Reading substitutions in a minibinder against PurH

The target is the MGS-like domain of PurH, a bifunctional purine biosynthesis protein from Prochlorococcus marinus subsp. pastoris.

Target sequence: MSPLALVSVSDKKNIIPFCTELVEKFNYKILSSGGTAKHLMEAKIPVIKVADFTNSPEILGGRVKTLHPKIHGGILAKRTDEEHKKDIEAYDLELIELVVVNLYPFKKTVEKGSKWEDAIENIDIGGPSMIRSAAKNHKDVSVLV

The binder is a helical minibinder of 63 residues, starting as: ESFITLLIRAIILARRAGPGLDPEEVREILSYLFEALMDDDPDEDSYEFAEEEEERYAEAANQ

Predicted starting complex, target first:
């Protein structure tokens, strides 16, 4: 079964060769959304869109896209826990083995002294939430920031 | 093997790090290398030695 990586990065310069290697040499599937997904697809990398993966559209201007049980269930499910295995089967969870999210642009945005309204809208919720879920399940999930 | 290939291998292997390796320290190092990859300009900094670059480096070391 092909391993799944969730990739959401704001700096896309070298993400293309990284994801190309994941797919071509390591047989990964790539899960992504928004501009990251567009950038990867333009480079001919096969991508599963988050909205298709969750069967839920991006809503509220993109504030809600990865805050979904299928995303966090795929990250948080312990692969060897018998109770978690029941939930994996019952809810048809697809497991996520690698989470690649960009934390530095969020930090740099705050450090630039953005106007209050811009700073509020640039608070990233999905990225940090996925990082926390991956860290909690670190034996089964790798996370790169 | 390219730098990217080796990094991905290391990421996958790090989940299985045993008591002899601190998995949190390994994860921090791998995240640092990934961040450097994302900020790197191949023309300015090389993580992979080209054959010509290796020859120039060896010649400088012999002087």
């Amino acid at each position: 079964m092909s391993p799944l990586a969730l990739v959401s990065v704001s700096d896309k310069k070298n993400i293309i060769p990284f994801c190309t290697e994941l797919v071509e040499k390591f047989n990964y599937k790539i899960l992504s959304s928004g501009g990251t997904a567009k950038h990867l697809m333009e480079a001919k990398i096969p991508v599963i869109k988050v909205a298709d993966f969750t069967n839920s559209p991006e809503i509220l201007g993109g504030r809600v896209k990865t805050l979904h049980p299928k995303i966090h269930g795929g990250i948080l499910a312990k692969r060897t826990d018998e109770e978690h295995k029941k939930d994996i089967e019952a809810y048809d969870l697809e497991l996520i083995e690698l989470v690649v999210v960009n934390l530095y642009p969020f930090k740099k945005t705050v450090e630039k002294g953005s106007k209050w309204e811009d700073a509020i809208e640039n608070i990233d919720i999905g990225g940090p939430s996925m990082i926390r879920s991956a860290a909690k399940n670190h034996k089964d999930v790798s996370v790169l920031v | 093997e390219s730098f990217i290939t080796l990094l991905i291998r290391a990421i996958i292997l790090a989940r299985r790090a045993g008591p002899g390796l601190d998995p949190e320290e390994v994860r921090e190092i791998l995240s640092y290398l990934f961040e450097a990859l994302m900020d790197d300009d191949p023309d300015e900094d090389s993580y992979e030695f080209a054959e010509e670059e290796e020859e120039r480096y060896a010649e400088a070391a012999n002087q």

The target's site takes in a largely helical stretch from Lys13 to Phe26, the strand residues Leu98, Val100 and Ser142 to Leu144, and neighboring residues. Every structure and binding effect described here is a computed prediction, not a measurement. Each mutant is built on the best design so far, the incumbent, and compared with it. All substitutions are in the binder.

Mutant 1. Q: The starting design has no reliable placement on the target, so its residues have no known partners. What happens with L7E in helix 1 and M38E in helix 2? A: Predicted binding is weaker, and the placement remains uncertain. Trading hydrophobic side chains for charges may remove useful packing surface, but no contacts confirm this.

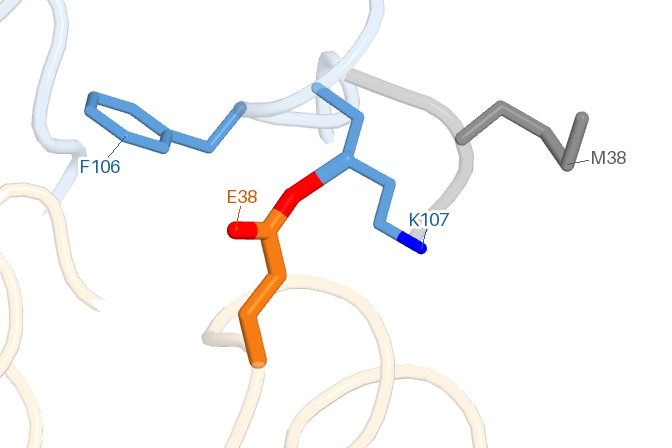
M38E near the target's Phe106 and Lys107, with the old binder laid onto the new pose; in close-ups the old side chain is gray, the new one orange and target residues blue. Here and below, any dashes link polar atoms that lie close in one sampled model; the text counts only contacts that most of the models share.

Mutant 2. Q: R27I and E35Y replace charged helix 2 residues, neither with a known partner. How does the design respond? A: The modelled interaction gets weaker. No dependable pose emerges, leaving the cause open.

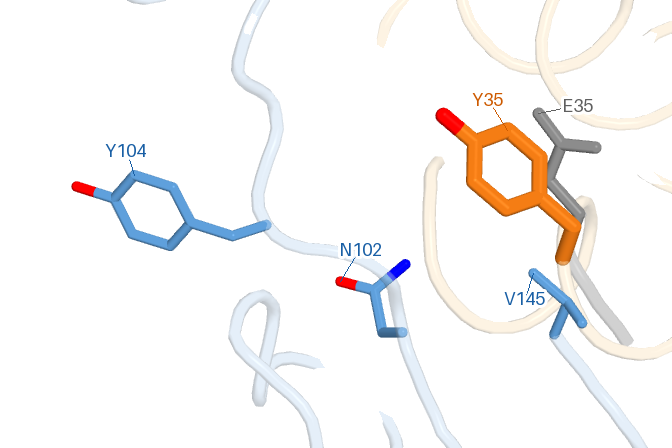
E35Y near the target's Asn102, Tyr104 and Val145.

Mutant 3. Q: Leu30 in helix 2 also lacks an established contact. What does the polar substitution L30Q do? A: It is predicted to be harmless, though no help. The binder still has no settled position, and the starting design stays the incumbent.

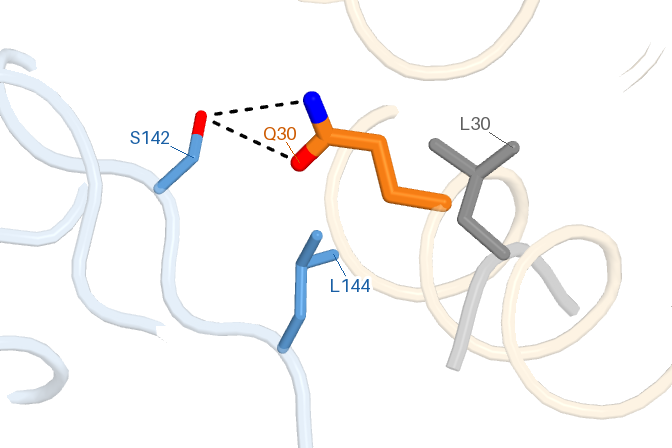
L30Q beside the target's Ser142 and Leu144.

Mutant 4. Q: What follows when E35V and M38Q remove a charge and add an amide in the still unplaced helix 2? A: Predicted binding weakens. Valine's poor fit to helices could contribute, as could the loss of methionine, but there is no trustworthy interface to consult.

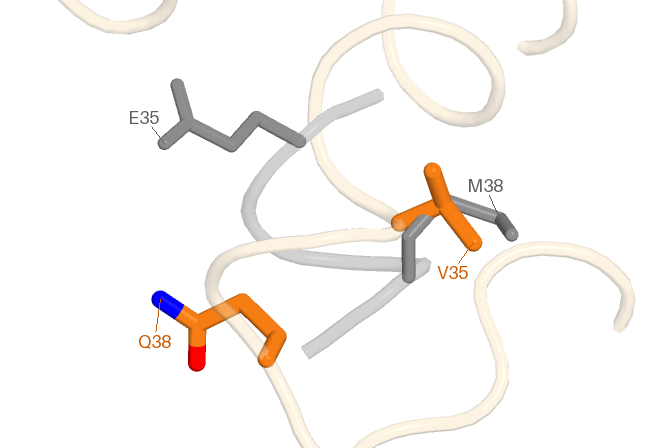
M38Q and E35V, with the old binder laid onto the new pose and no target residue close enough to draw.

Mutant 5. Q: I8L moves a side-chain branch in helix 1, and E35N neutralizes a charge in helix 2, both at positions without known contacts. What is the effect? A: The pair is predicted to be harmful. With the pose still in doubt, neither substitution can be singled out.

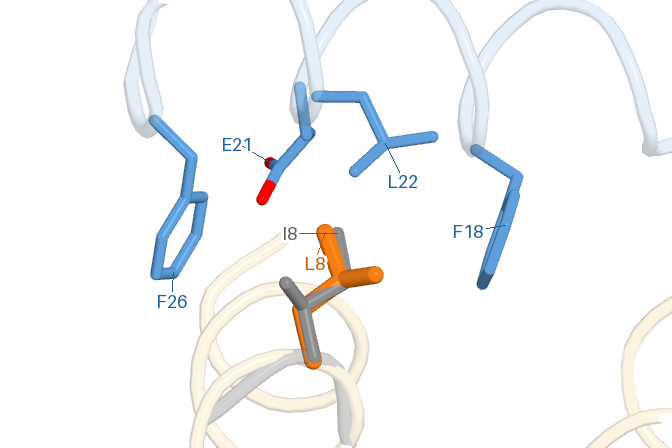
I8L among the target's Phe18, Glu21, Leu22 and Phe26.

Mutant 6. Q: Asp41 lies in the loop after helix 2, with no identifiable partner. How does D41S compare? A: Predicted binding is about the same. Dropping this charge does not settle the pose, and the substitution is left behind.

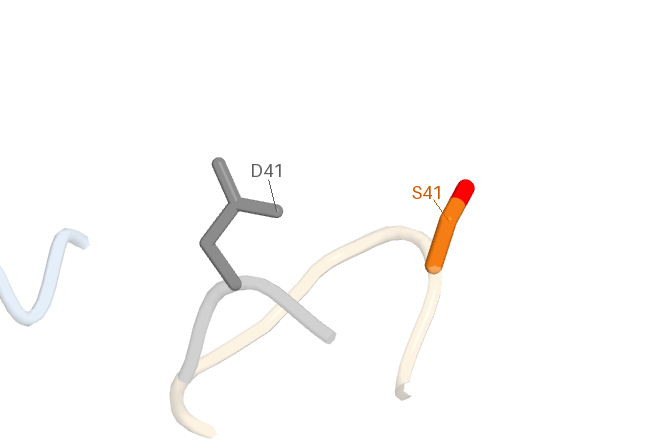
D41S, with the old binder laid onto the new pose and no target residue within drawing range.

Mutant 7. Q: E35R reverses a charge in helix 2, and D45N removes one in helix 3. Neither old residue has a known contact. What results? A: The modelled interaction gets stronger, and this mutant becomes the incumbent. A credible pose appears, with Arg35 hydrogen bonding to the backbone of the target's Val145, while Asn45 makes no lasting contact. Arginine's long reach and hydrogen-bond donors plausibly supply what tyrosine, valine and asparagine did not, although D45N may share the credit.

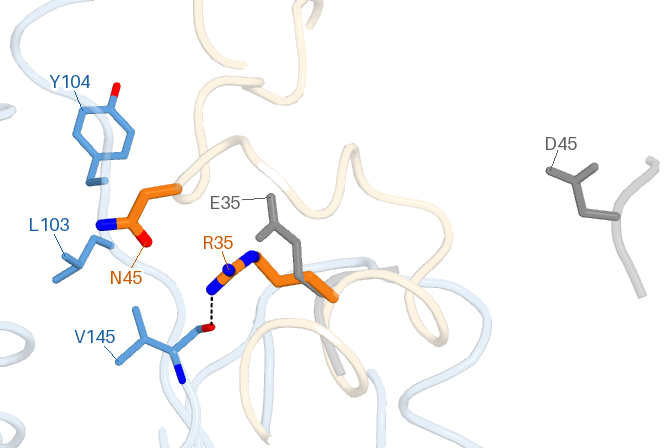
E35R and D45N, with the target's Leu103, Tyr104 and Val145.

Mutant 8. Q: Phe49 in helix 3 has no steady contact with the target. What does F49N do? A: Predicted binding is essentially unchanged, though the pose shifts, and the incumbent stays. Asn49 makes no steady contact either, which probably explains the indifference.

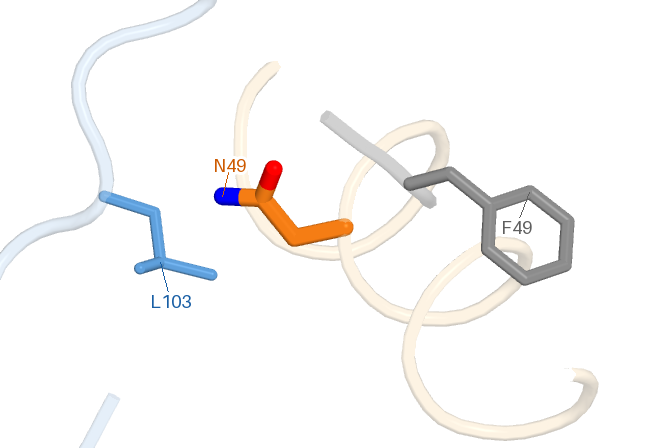
F49N near the target's Leu103, with the old binder laid onto the new pose.

Mutant 9. Q: In helix 1, Ile4 rests against the target's Pro17, Phe18 and Glu21, and Arg9 against its Phe26. How do I4M and R9Y fare? A: Predicted binding is weaker, and the pose becomes unreliable. A longer methionine or a rigid tyrosine ring may fit poorly where these helices meet.

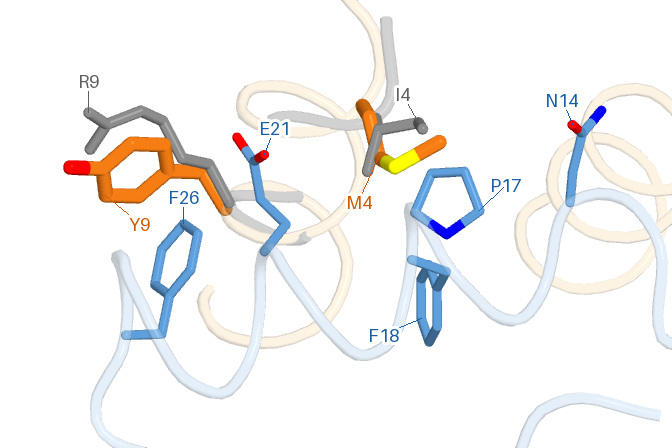
I4M and R9Y, with the target's Asn14, Pro17, Phe18, Glu21 and Phe26.

Mutant 10. Q: Arg15 in helix 1 forms a salt bridge with the target's Glu97, hydrogen bonds to that residue's backbone and to Ser142, and touches Asp140 and Val141. The binder's Leu37, in helix 2, lies against the target's Asn14 and Phe18, its backbone hydrogen bonding to Asn14. What about R15Q with L37Y? A: The modelled interaction weakens and no clear pose survives. Glutamine is shorter than arginine and cannot form the salt bridge, a likely cost, but the bulkier Tyr37 may also contribute.

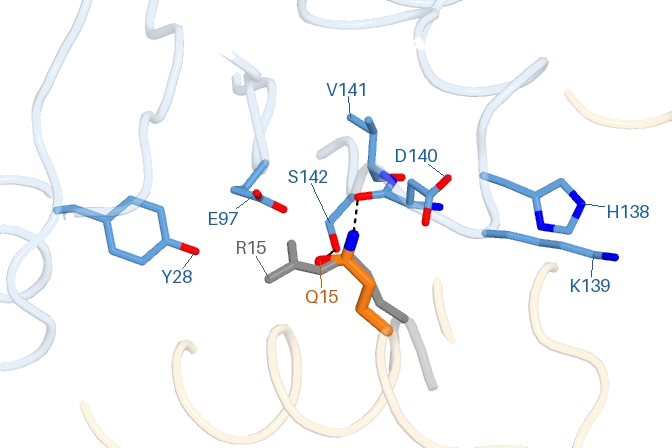
R15Q with target residues including Glu97, Asp140, Val141 and Ser142.

Mutant 11. Q: I4M again alters the residue facing the target's Pro17, Phe18 and Glu21, now with E44L at a helix 3 position lacking steady contacts. What happens? A: This combination is predicted to be harmful, and the placement turns uncertain. Suspicion falls on methionine, shared with mutant 9, though it is never tested alone.

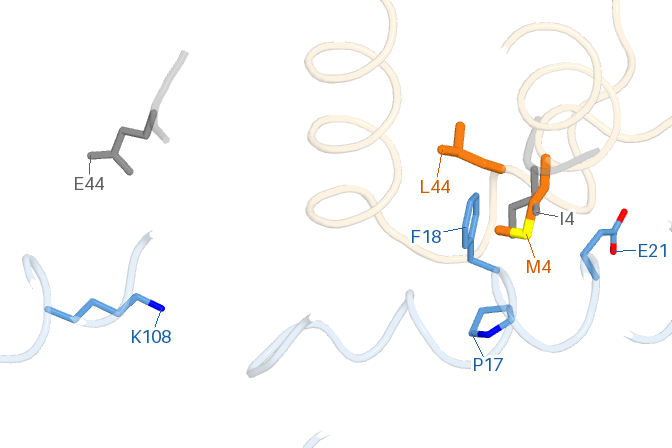
I4M and E44L, with the target's Pro17, Phe18, Glu21 and Lys108.

Mutant 12. Q: Pro23 in helix 2 leans on the target's His138, while Glu54 in helix 3 has no stable partner. What do P23Q and E54P bring? A: Predicted binding holds about level, so neither is kept. The pose shifts, Gln23 only grazes the target's His138, and Pro54 stays unengaged. The binder's Arg27 leaves the target's Val143 to pack and hydrogen bond with His138. The binder's Met38 gains the target's Phe18, while its Ile11 loses both Phe18 and a backbone hydrogen bond to Ser142. Gains and losses may cancel.

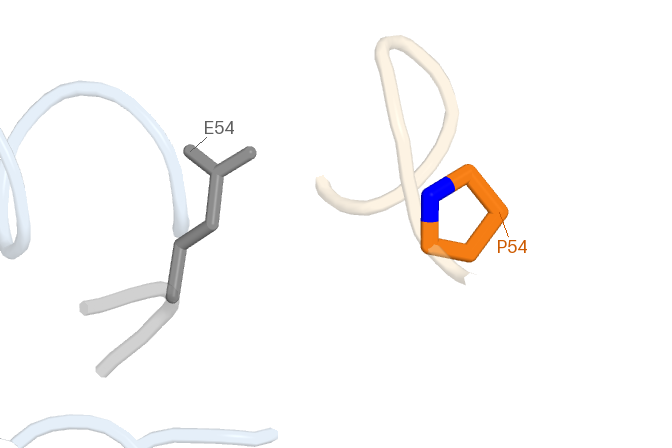
E54P, with the old binder laid onto the new pose and no target residue near enough to show.

Mutant 13. Q: How does F49Q, a longer amide in place of the non-contacting Phe49, compare? A: It is predicted to be harmless, and the incumbent stands. Gln49 finds no partner. The binder's Ile11 loses its backbone hydrogen bond to the target's Ser142, and its Phe34 loses the target's Ile15, apparently at little cost.

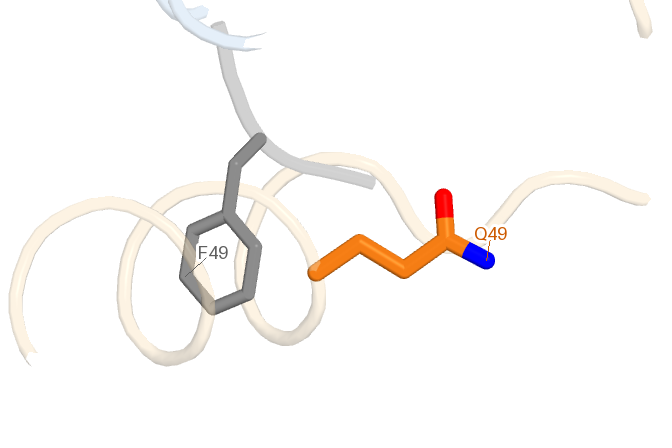
F49Q, with the old binder laid onto the new pose and no target residue close enough to appear.

Mutant 14. Q: Ile8 in helix 1 nestles among the target's Phe18, Glu21, Leu22 and Phe26, whereas Tyr57 in helix 3 has no steady contact. What is the effect of I8F with Y57N? A: Predicted binding is much weaker, and the pose is no longer dependable. A phenyl ring may overfill this hydrophobic patch, though losing Tyr57 could also disturb the binder's own fold.

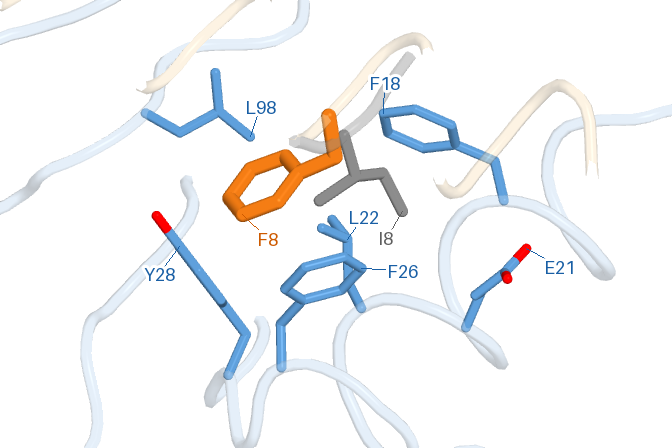
I8F with target residues including Phe18, Glu21, Leu22 and Phe26.

Mutant 15. Q: I8V shortens the side chain in that same patch, and E54H changes the unengaged Glu54. How does this pair do? A: The modelled interaction gets much stronger, making this the incumbent. Val8 keeps the target's Leu22 and Phe26, and His54 makes no steady contact. As the pose shifts, the binder's Asp39 gains a salt bridge to the target's Lys12, and its Asp41 a hydrogen bond to Asn14. The binder's Thr5 loses the target's Phe26, and its Ile11 loses Phe18 and the backbone bond to Ser142. A smaller residue may let the binder seat better, consistent with the poorer leucine and phenylalanine mutants, but the role of E54H is not separated out.

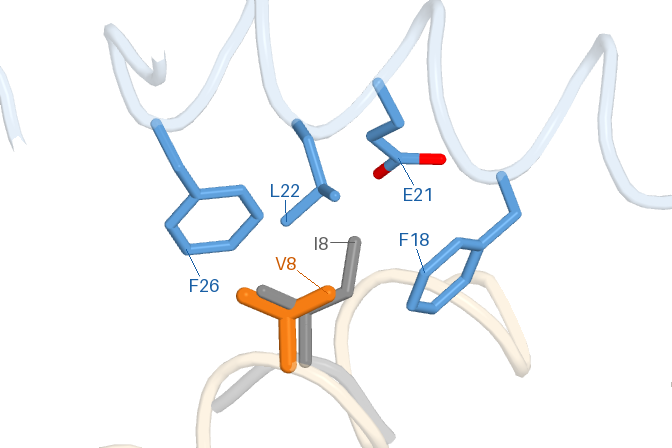
I8V among the target's Phe18, Glu21, Leu22 and Phe26.

Mutant 16. Q: Leu7 in helix 1 just brushes the target's Phe18, and Arg15 retains its network around the target's Glu97 and Ser142. What do L7V and R15T do? A: Predicted binding drops sharply, with no reliable pose left. Threonine has neither arginine's reach nor its charge, echoing mutant 10. Placing two β-branched residues in the helix may add to the cost.

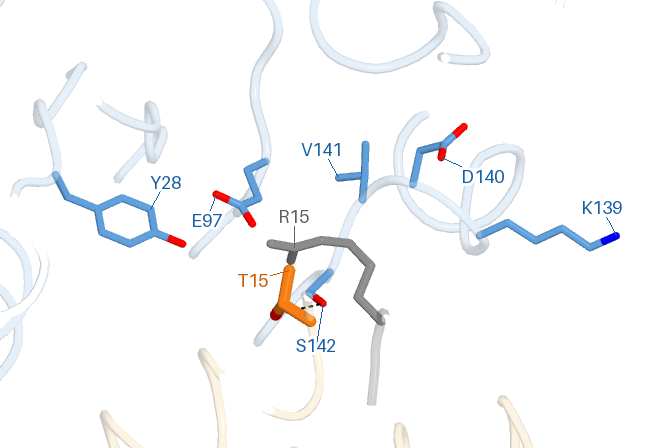
R15T with target residues including Glu97, Asp140 and Ser142.

Mutant 17. Q: Ile4 still touches the target's Pro17, Phe18 and Glu21. What does I4V do alone? A: It is predicted to be helpful and joins the incumbent. Val4 keeps Pro17 and Phe18 on the target. The binder's Leu7 now packs against that Phe18, and its Val8 against Phe18 and Glu21. The binder gives up hydrogen bonds from Ser2 to the target's Glu21 and from Thr5 to its Lys25, along with Arg15's packing on the target's Asp140. Trimming a methyl group probably lets helix 1 nestle closer, which would also fit the results with the longer methionine.

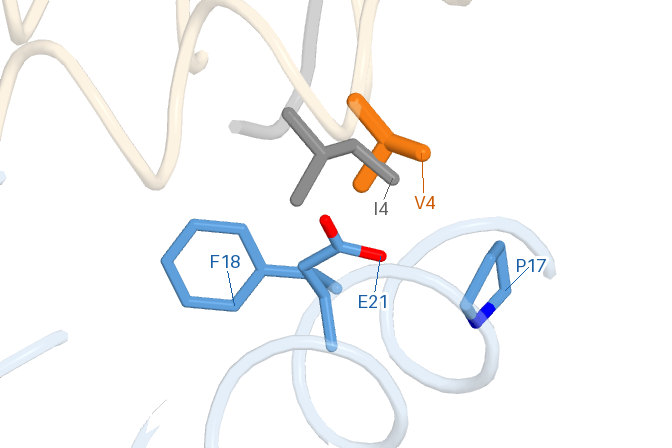
I4V beside the target's Pro17, Phe18 and Glu21.

Mutant 18. Q: Pro23 touches the target's His138, and Leu37 lies against its Asn14 and Phe18. What comes of P23M with L37Y? A: Predicted binding is weaker. Met23 has no steady contact. Tyr37 stays with the target's Asn14, adding a hydrogen bond to its backbone, but loses Phe18. The binder's Ser31 also loses its hydrogen bond to the backbone of the target's Val145. The new bond seemingly cannot repay these losses, though neither substitution is isolated.

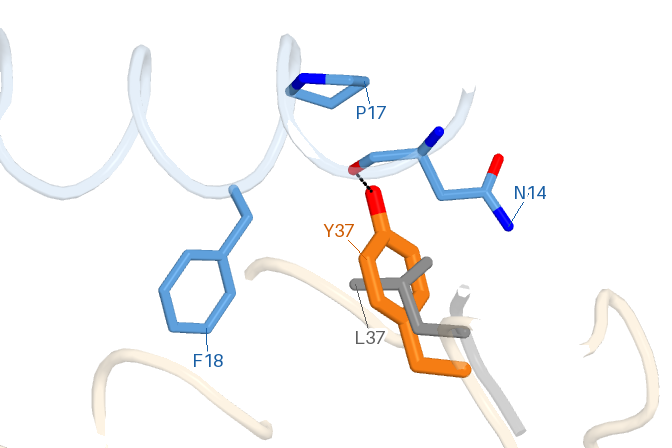
L37Y beside the target's Asn14, Pro17 and Phe18.

The best design overall is mutant 17, carrying I4V, I8V, E35R, D45N and E54H. It has a confidently modelled interface and far stronger predicted binding than the start.

Final sequence: ESFVTLLVRAIILARRAGPGLDPEEVREILSYLFRALMDDDPDENSYEFAEEEHERYAEAANQ

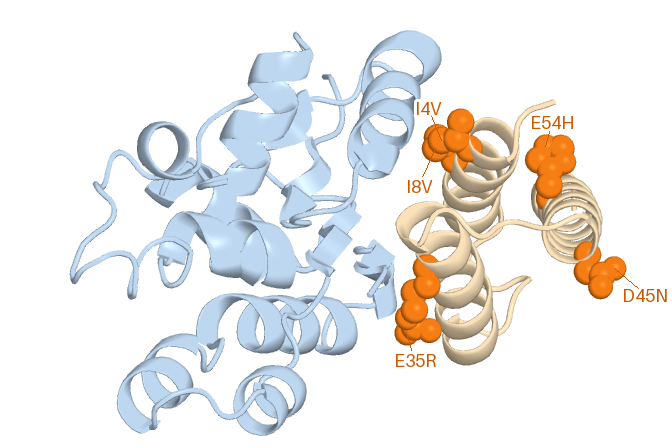
The final complex, with the target pale blue, the binder pale orange and side chains that differ from the start as orange spheres.

What does this target want? The predictions favor compact hydrophobic side chains on helix 1, with valine at binder positions 4 and 8 against the target's Pro17, Phe18, Leu22 and Phe26. The binder's Leu7, Ile11, Phe34 and Leu37 also surround the target's Phe18, with Ile11 and Phe34 extending to its Leu144.

Around this core, the predictions favor well-placed polar groups. The binder's Arg15 engages the target's Glu97 and Ser142, and its Ser31 and Arg35 bond to the backbone of the target's Val145. The binder's acidic Asp39 and Asp40 pair with the target's Lys12 and Lys13, respectively.

The models argue against bulkier residues at binder positions 4 and 8, shorter neutral ones at 15, and tyrosine at 37, although these warnings all come from paired substitutions. Position 49, which makes no steady contact with the target, accepts either amide with little predicted effect.